# Fitting a nanobody to a bacterial DUF4160 protein

How do you cover a greasy patch of protein when charged side chains stand in and around it? Burying the hydrocarbon is favorable, but every charge that loses its water needs a new partner. That was the problem posed by our target, a bacterial DUF4160 domain-containing protein, at a site where a helix runs beside a short strand.

Here is the target: MPKISEFFGIRIFMYWNDHNPPHFHAEYNDLKALISIQDGVVIEGMLPNRQLKLVLAWCEIHKSELMENWLIAEQHGEIHKIKPLQ

And here is the starting nanobody: QVQLVESGGGMVQPGGSLRLSCAASGFTFSDAFMSWVRRAPGKGPEWVSSIEEKSGEKLYADSVKGRFTISRDNAKNTLYLQMNSLKPEDTALYYCAKLTYSDGKVTFDWGQGTQVTVSS

Folding the sequences together gives this model.
């Protein structure tokens, strides 16, 4: 499971050849959420409000890099690390 | 209509200080999660700091921790960034950003930025 970033105890993952829409996985403690890259919304799961705001801010800041990684992952390529908030 | 207007940028020597302001209107400022984001020449955006609307918790990127202080004045609808011990690497266009979470959707509103230049 490739971890592509980590900040404030939040771990970010993206899987190869995952289902649409373009998304990433965010984990904080025992909580997990799927985040739509282009829409900036929670597709599935949950995070506490503080962590969710940080993840969504990070997503907006790095949207282009996240979409690039998604396209790479569709072709089973090497997914790149993305700069953390901290 | 949301408006964010940054000011306070300028040229300063290394080790100097600046205070950025962001005047906000068109929304309930006290309910907003507010952030500073910067973009250096030829680089992508970099998160600098955020302040949580309810708790007042302040968060900083490691590169600025101990040197920058975010604050807000809800009576004046203004966000601030006090920048001390400035370095050439802090040279960037600094944006004020507002995050709104409503109806399961996040919306960002950005200012136009204020330039900070740190050089000898």
């Amino acid at each position: 499971m490739p971890k592509i970033s980590e900040f404030f105890g939040i771990r970010i993952f993206m899987y190869w050849n995952d289902h649409n829409p373009p998304h990433f996985h965010a984990e904080y403690n025992d909580l997990k959420a799927l985040i739509s890259i282009q829409d900036g919304v929670v597709i599935e799961g949950m995070l506490p409000n503080r962590q969710l705001k940080l993840v969504l801010a990070w997503c907006e800041i790095h949207k282009s890099e996240l979409m690039e990684n998604w396209l790479i992952a569709e072709q089973h390529g090497e997914i790149h690390k993305i700069k953390p908030l901290q | 209509q949301v408006q964010l207007v940054e000011s306070g940028g300028g040229m300063v020597q290394p080790g100097g200080s600046l205070r950025l302001s962001c005047a906000a209107s068109g929304f309930t400022f006290s309910d907003a999660f507010m952030s500073w984001v910067r973009r250096a020449p030829g680089k992508g955006p970099e998160w600098v700091s955020s302040i949580e609307e309810k708790s007042g918790e302040k968060l900083y990127a490691d590169s600025v921790k101990g040197r920058f202080t975010i604050s807000r004045d809800n009576a004046k609808n203004t966000l601030y960034l006090q920048m001390n011990s400035l370095k050439p690497e802090d040279t960037a266009l600094y944006y004020c950003a507002k995050l709104t979470y409503s109806d399961g959707k996040v919306t960002f509103d950005w200012g136009q930025g204020t330039q900070v230049t740190v050089s000898s």

Nothing was tested at the bench: the structures and all effects on binding were a model's predictions. Each design was made from the best one so far, which I'll call the reference, and compared with it.

## 1. F33Y + G104R

The first design, F33Y + G104R, scored level with the start, which remained the reference. In CDR1, tyrosine lay against the target's K53 just as phenylalanine had. In CDR3, glycine had only grazed target V41, whereas arginine formed a hydrogen bond to the backbone of V42. The extra bond came with no net gain.

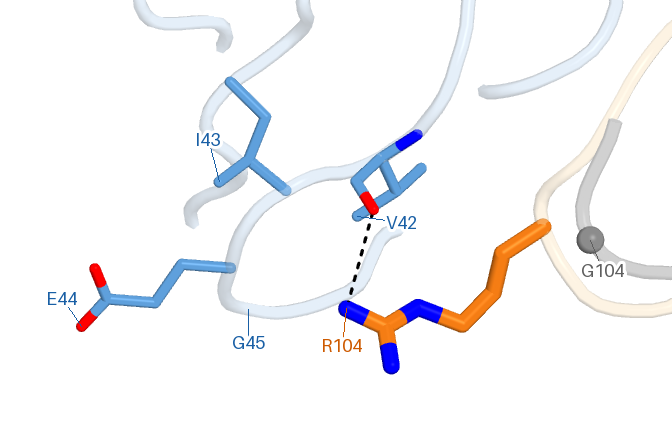
G104R beside target V42, I43 and E44, with the old residue in gray, the new one in orange and the target's residues in blue. Only one of the repeated predictions is pictured each time, with dashes for its possible hydrogen bonds; the text follows the consensus of the predictions, so the two can differ.

## 2. F33E + E53Q + L99Y + K105W

With F33E + E53Q + L99Y + K105W, the nanobody scored far below the reference. Its F33, E53 and L99 had all met target K53, with E53 forming a salt bridge, while its K105 had rested on target V41. The variant could not be placed reliably, so I can't single out a culprit.

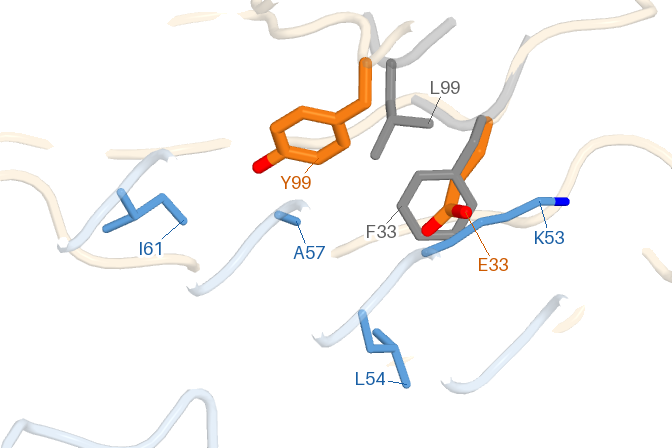
L99Y and F33E near target K53, L54 and A57, with the variant overlaid on the reference pose.

## 3. F108K

F108K alone scored below the reference. The CDR3 phenylalanine had covered A57 and E60 on the target helix. You might expect lysine to pair with that glutamate, but no trustworthy complex emerged. A flexible, charged chain was probably a poor substitute for the ring's broad surface.

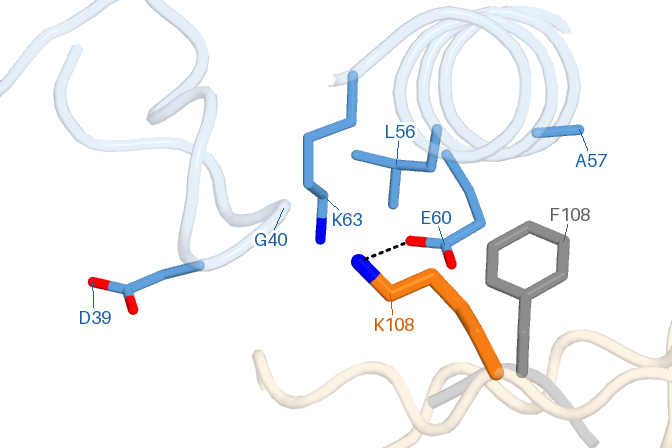
F108K with target L56, A57 and E60.

## 4. Y101F + F108K

The pair Y101F + F108K also scored below the reference. This time the lysine did form a salt bridge with target E60, though the contact with A57 was gone. The ring at binder position 101 shifted from target L52 and L56 to K53 and L56, and the binder's F33 came off K53. The new charge pair apparently did not repay the lost packing.

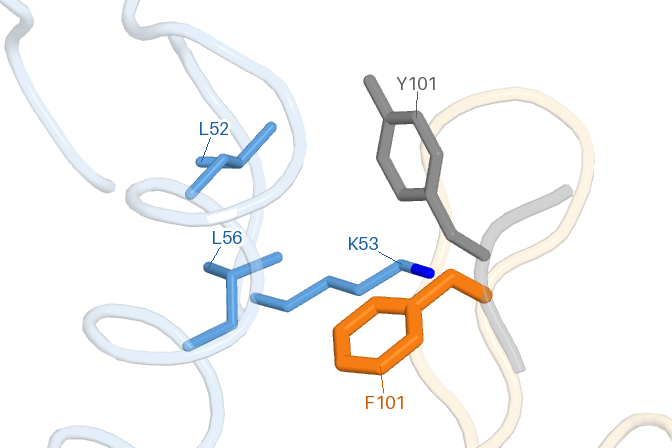
Y101F among target L52, K53 and L56.

## 5. E57R + L99Y + G104T + V106I

Next came E57R + L99Y + G104T + V106I, which scored far below the reference. The binder's E57 had formed a salt bridge with target R50, so arginine there may have set two positive charges against each other. But with three CDR3 changes alongside it and no dependable structure, that remained a guess.

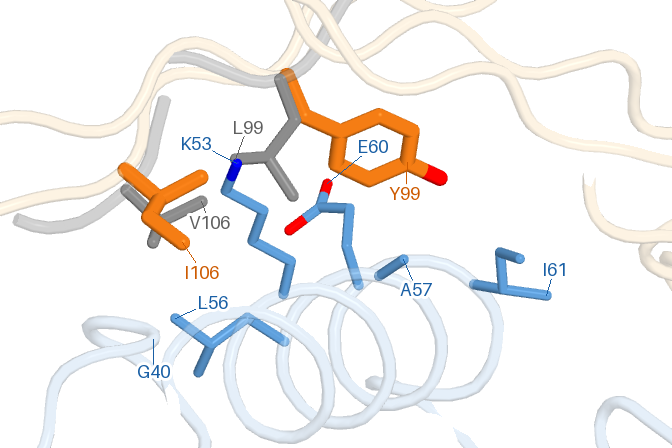
L99Y and V106I near target K53, L56 and A57.

## 6. F33D + L99W

F33D + L99W scored about even with the reference and was not kept. Aspartate replaced the ring's packing on target K53 with a salt bridge, and tryptophan covered K53 and A57 as leucine had. Meanwhile the binder's E53 lost its own bridge to K53, its Y101 gained contact with that lysine, and its L59 left target L54. In effect, the lysine seemed to have traded one acidic partner for another.

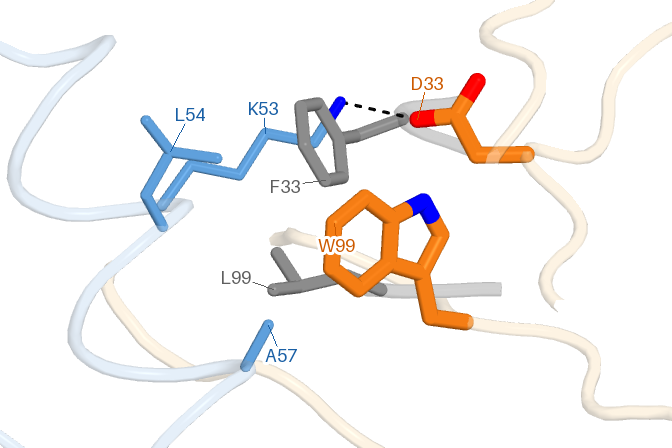
L99W and F33D beside target K53, L54 and A57.

## 7. F108L

The single change F108L scored below the reference. Phenylalanine had sat on target A57 and E60, but with leucine the model found no convincing arrangement. Since both side chains are hydrophobic, I would infer that the ring's size or flat shape mattered too.

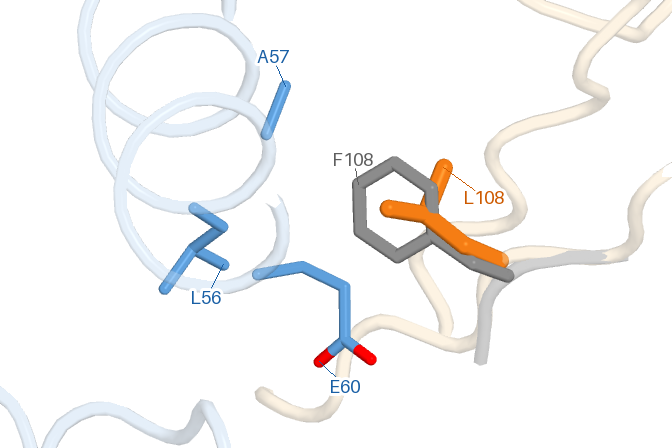
F108L facing target L56, A57 and E60.

## 8. F33I + V106T

Combining F33I + V106T gave a design that scored far below the reference. The binder's F33 had touched target K53, and its V106 had touched target L56. Threonine has roughly valine's shape but would bring a hydroxyl to that nonpolar contact. The pose was too uncertain to check this, and either change could have been responsible.

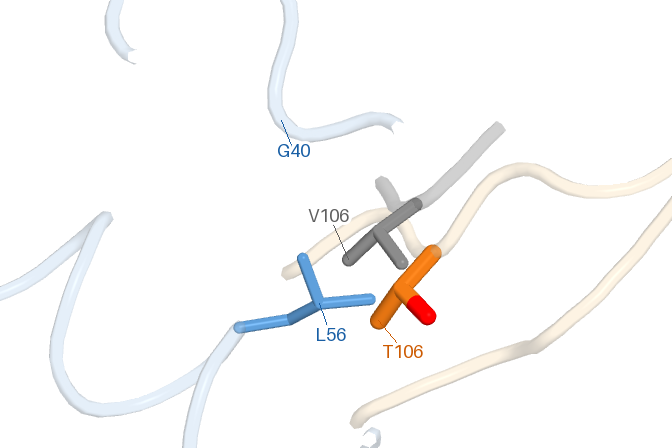
V106T near target G40 and L56, with the variant superimposed on the reference pose.

## 9. L99I + Y101W + V106G + F108G

L99I + Y101W + V106G + F108G scored above the reference, and all four changes were carried forward. Along the target helix, isoleucine met A57 and E60 where leucine had met K53 and A57, and tryptophan met K53 and L56 where tyrosine had met L52 and L56. The binder's G108 only brushed E60.

Notice binder position 106. It gave up side-chain contact with target L56 and made a backbone-to-backbone hydrogen bond with G40, perhaps because glycine let CDR3 approach the target strand. Elsewhere, the binder's W110 gained a hydrogen bond to target E60, and several packing contacts came and went. No one change could be given the credit.

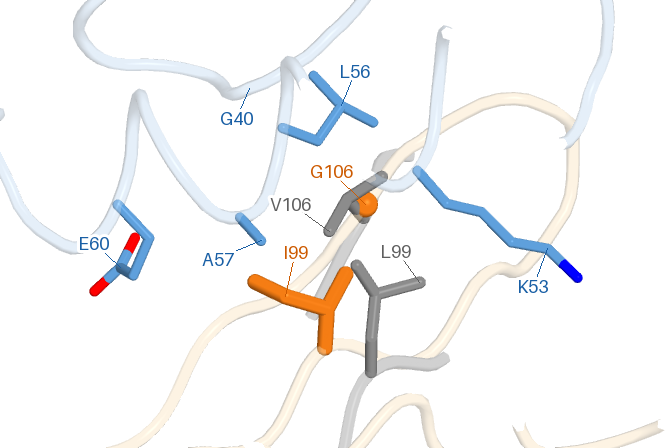
L99I and V106G with target G40, L56, A57 and E60.

## 10. G108N

G108N scored below the new reference. Unlike glycine, asparagine pressed against target E60 and hydrogen-bonded to it. However, the binder's G106 lost its backbone bond to target G40, and its F33 left target A57. Although some framework packing returned, the local gain may have come at the expense of the loop's fit.

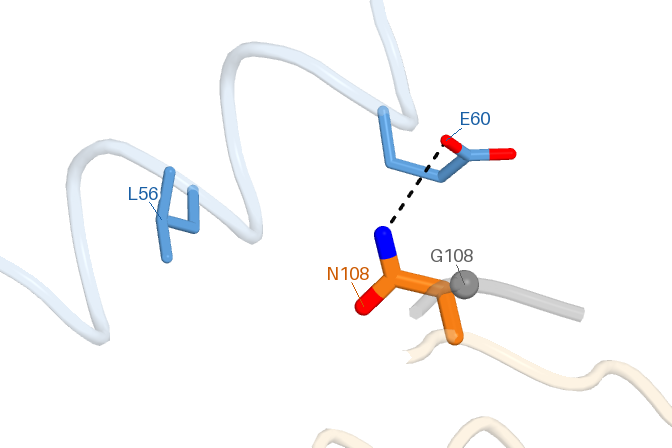
G108N next to target L56 and E60.

## 11. W101I + G108F

With W101I + G108F, the design scored above the reference and replaced it. Isoleucine kept tryptophan's contacts with target K53 and L56 and added L52, while the restored phenylalanine again covered A57 and E60. A little packing was lost elsewhere, but the binder's G104 gained a backbone bond to target V42. CDR3 now seemed able to pair with the strand and cover the helix at once, though the two changes' contributions could not be separated.

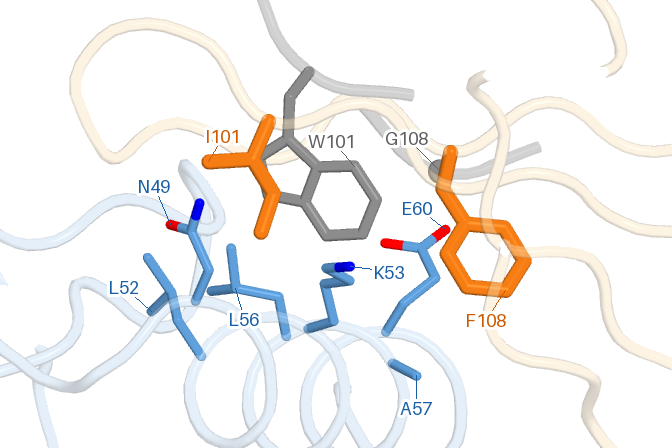
W101I and G108F along target L52, K53, L56, A57 and E60.

## 12. L59F + K105Y

L59F + K105Y scored far below that reference. In the framework, phenylalanine kept leucine's contacts with target F8 and L54 and added R50. Tyrosine rested on target V41 as lysine had. The binder's F33 reached target L54, and its W47 left target Q86. These modest shifts did not explain so large a drop.

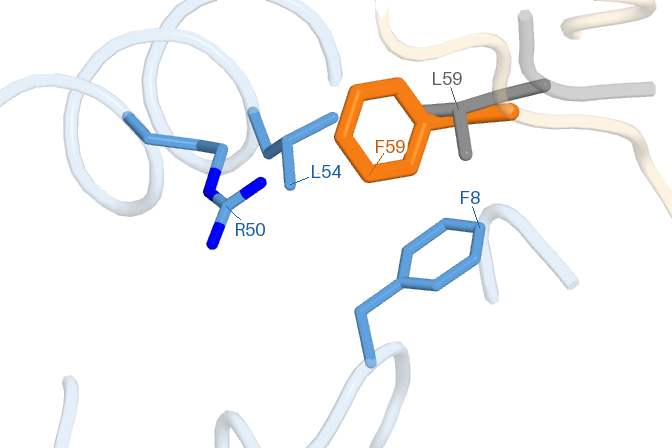
L59F among target F8, R50 and L54.

## 13. F33A + K105V

The design carrying F33A + K105V likewise scored far below the reference. Alanine still touched target K53, and valine still touched V41. The binder's I99 gained contact with K53, but its W47 lost target I61 and Q86. The smaller side chains may have let the nanobody settle differently, loosening its framework contacts.

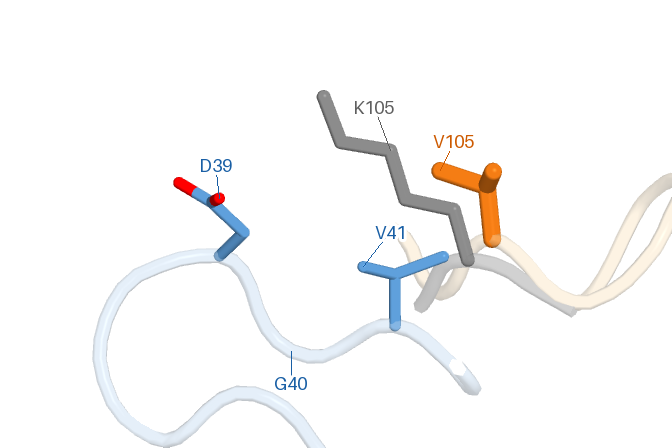
K105V beside target D39, G40 and V41.

## 14. E57H

E57H, in CDR2, scored above the reference and was kept. Glutamate had formed a salt bridge with target R50, and histidine lay against that arginine instead. The binder's E52 took over the bridge, its E46 regained packing on target K83, and its W47 left target Q86. A plausible reading is that R50 now had both a ring to lean on and an acid to balance its charge.

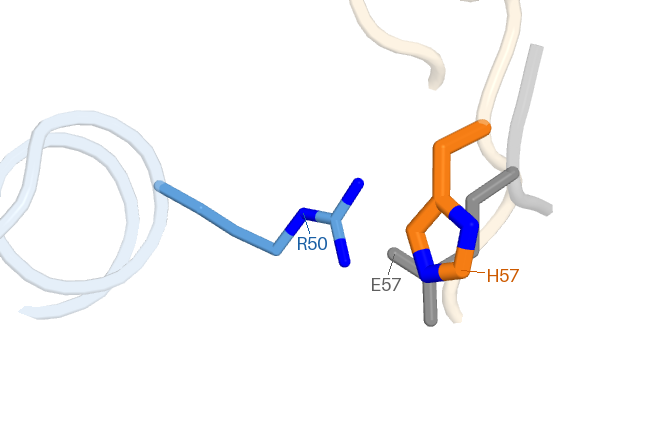
E57H with target R50.

## 15. E52D + I99L + I101M + F108E

Together, E52D + I99L + I101M + F108E scored far below the reference. The binder's E52 had bridged target R50 and K53, a span that aspartate might be too short for. Glutamate in place of F108 would also put a negative charge near target E60. Both were only possibilities, since the changes came together and the variant had no reliable pose.

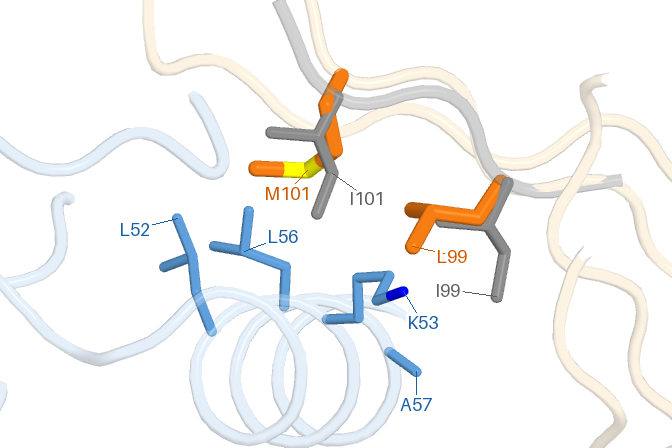
I101M and I99L near target L52, K53, L56 and A57, with the variant placed on the reference pose.

## 16. S55N + F108L

S55N + F108L scored far below the reference. Serine had skimmed target R50, and asparagine found no lasting partner. Leucine reached only target E60, where phenylalanine had also covered L56 and A57, and the binder's E52 lost its bridge to target K53. F108L had been unfavorable alone in design 7, so it probably contributed here.

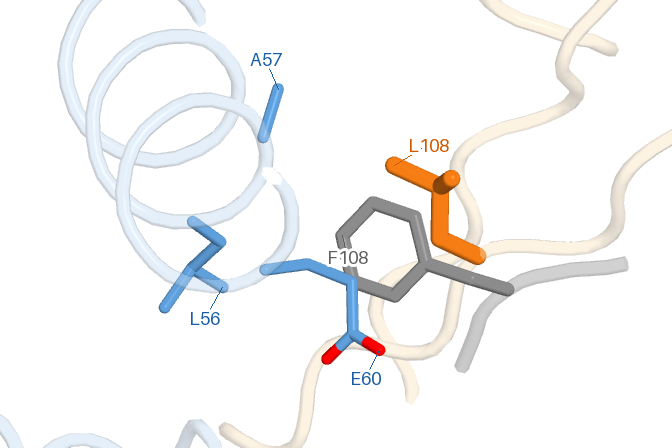
F108L beside target L56, A57 and E60.

## What this target asked of a binder

The best overall was design 14, which differed from the start by E57H + L99I + Y101I + V106G. It scored far above the start, and its interface was predicted with moderate confidence.

Here is its sequence: QVQLVESGGGMVQPGGSLRLSCAASGFTFSDAFMSWVRRAPGKGPEWVSSIEEKSGHKLYADSVKGRFTISRDNAKNTLYLQMNSLKPEDTALYYCAKITISDGKGTFDWGQGTQVTVSS

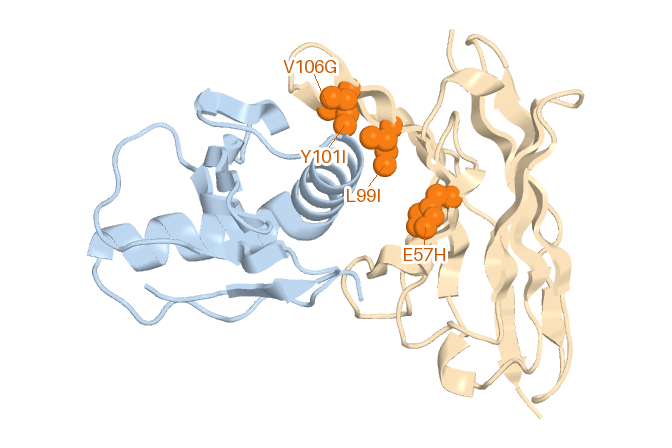
The whole final complex, with the target in pale blue, the binder in pale orange and the side chains that differ from the start as orange spheres.

So what should you take away? Along the target helix, the predictions favored nonpolar cover from CDR3: isoleucine at 101 over L52, K53 and L56, and phenylalanine at 108 over L56, A57 and E60. Glycine at 108 was tolerated within a wider set of loop changes. Along the target strand, they favored designs with backbone pairing, the binder's G104 and G106 bonding to target V42 and G40 while its K105 lay on V41.

Around the target's basic R50 and K53, the favored arrangement combined the binder's acids, E52 and E53, with its rings, F33 and H57. The framework carried the rest: W47 and L59 on target F8, V37, P45 and W47 on target I61, and E46 paired with target K83.

The predictions argued against lysine, leucine or asparagine at binder position 108. With less certainty, because the changes came in groups, they also argued against alanine or isoleucine at 33, arginine at 57, phenylalanine at 59, tyrosine at 99 and replacing K105. An added hydrogen bond or salt bridge was no guarantee of better predicted binding, so always ask what the rest of the interface gave up to make it.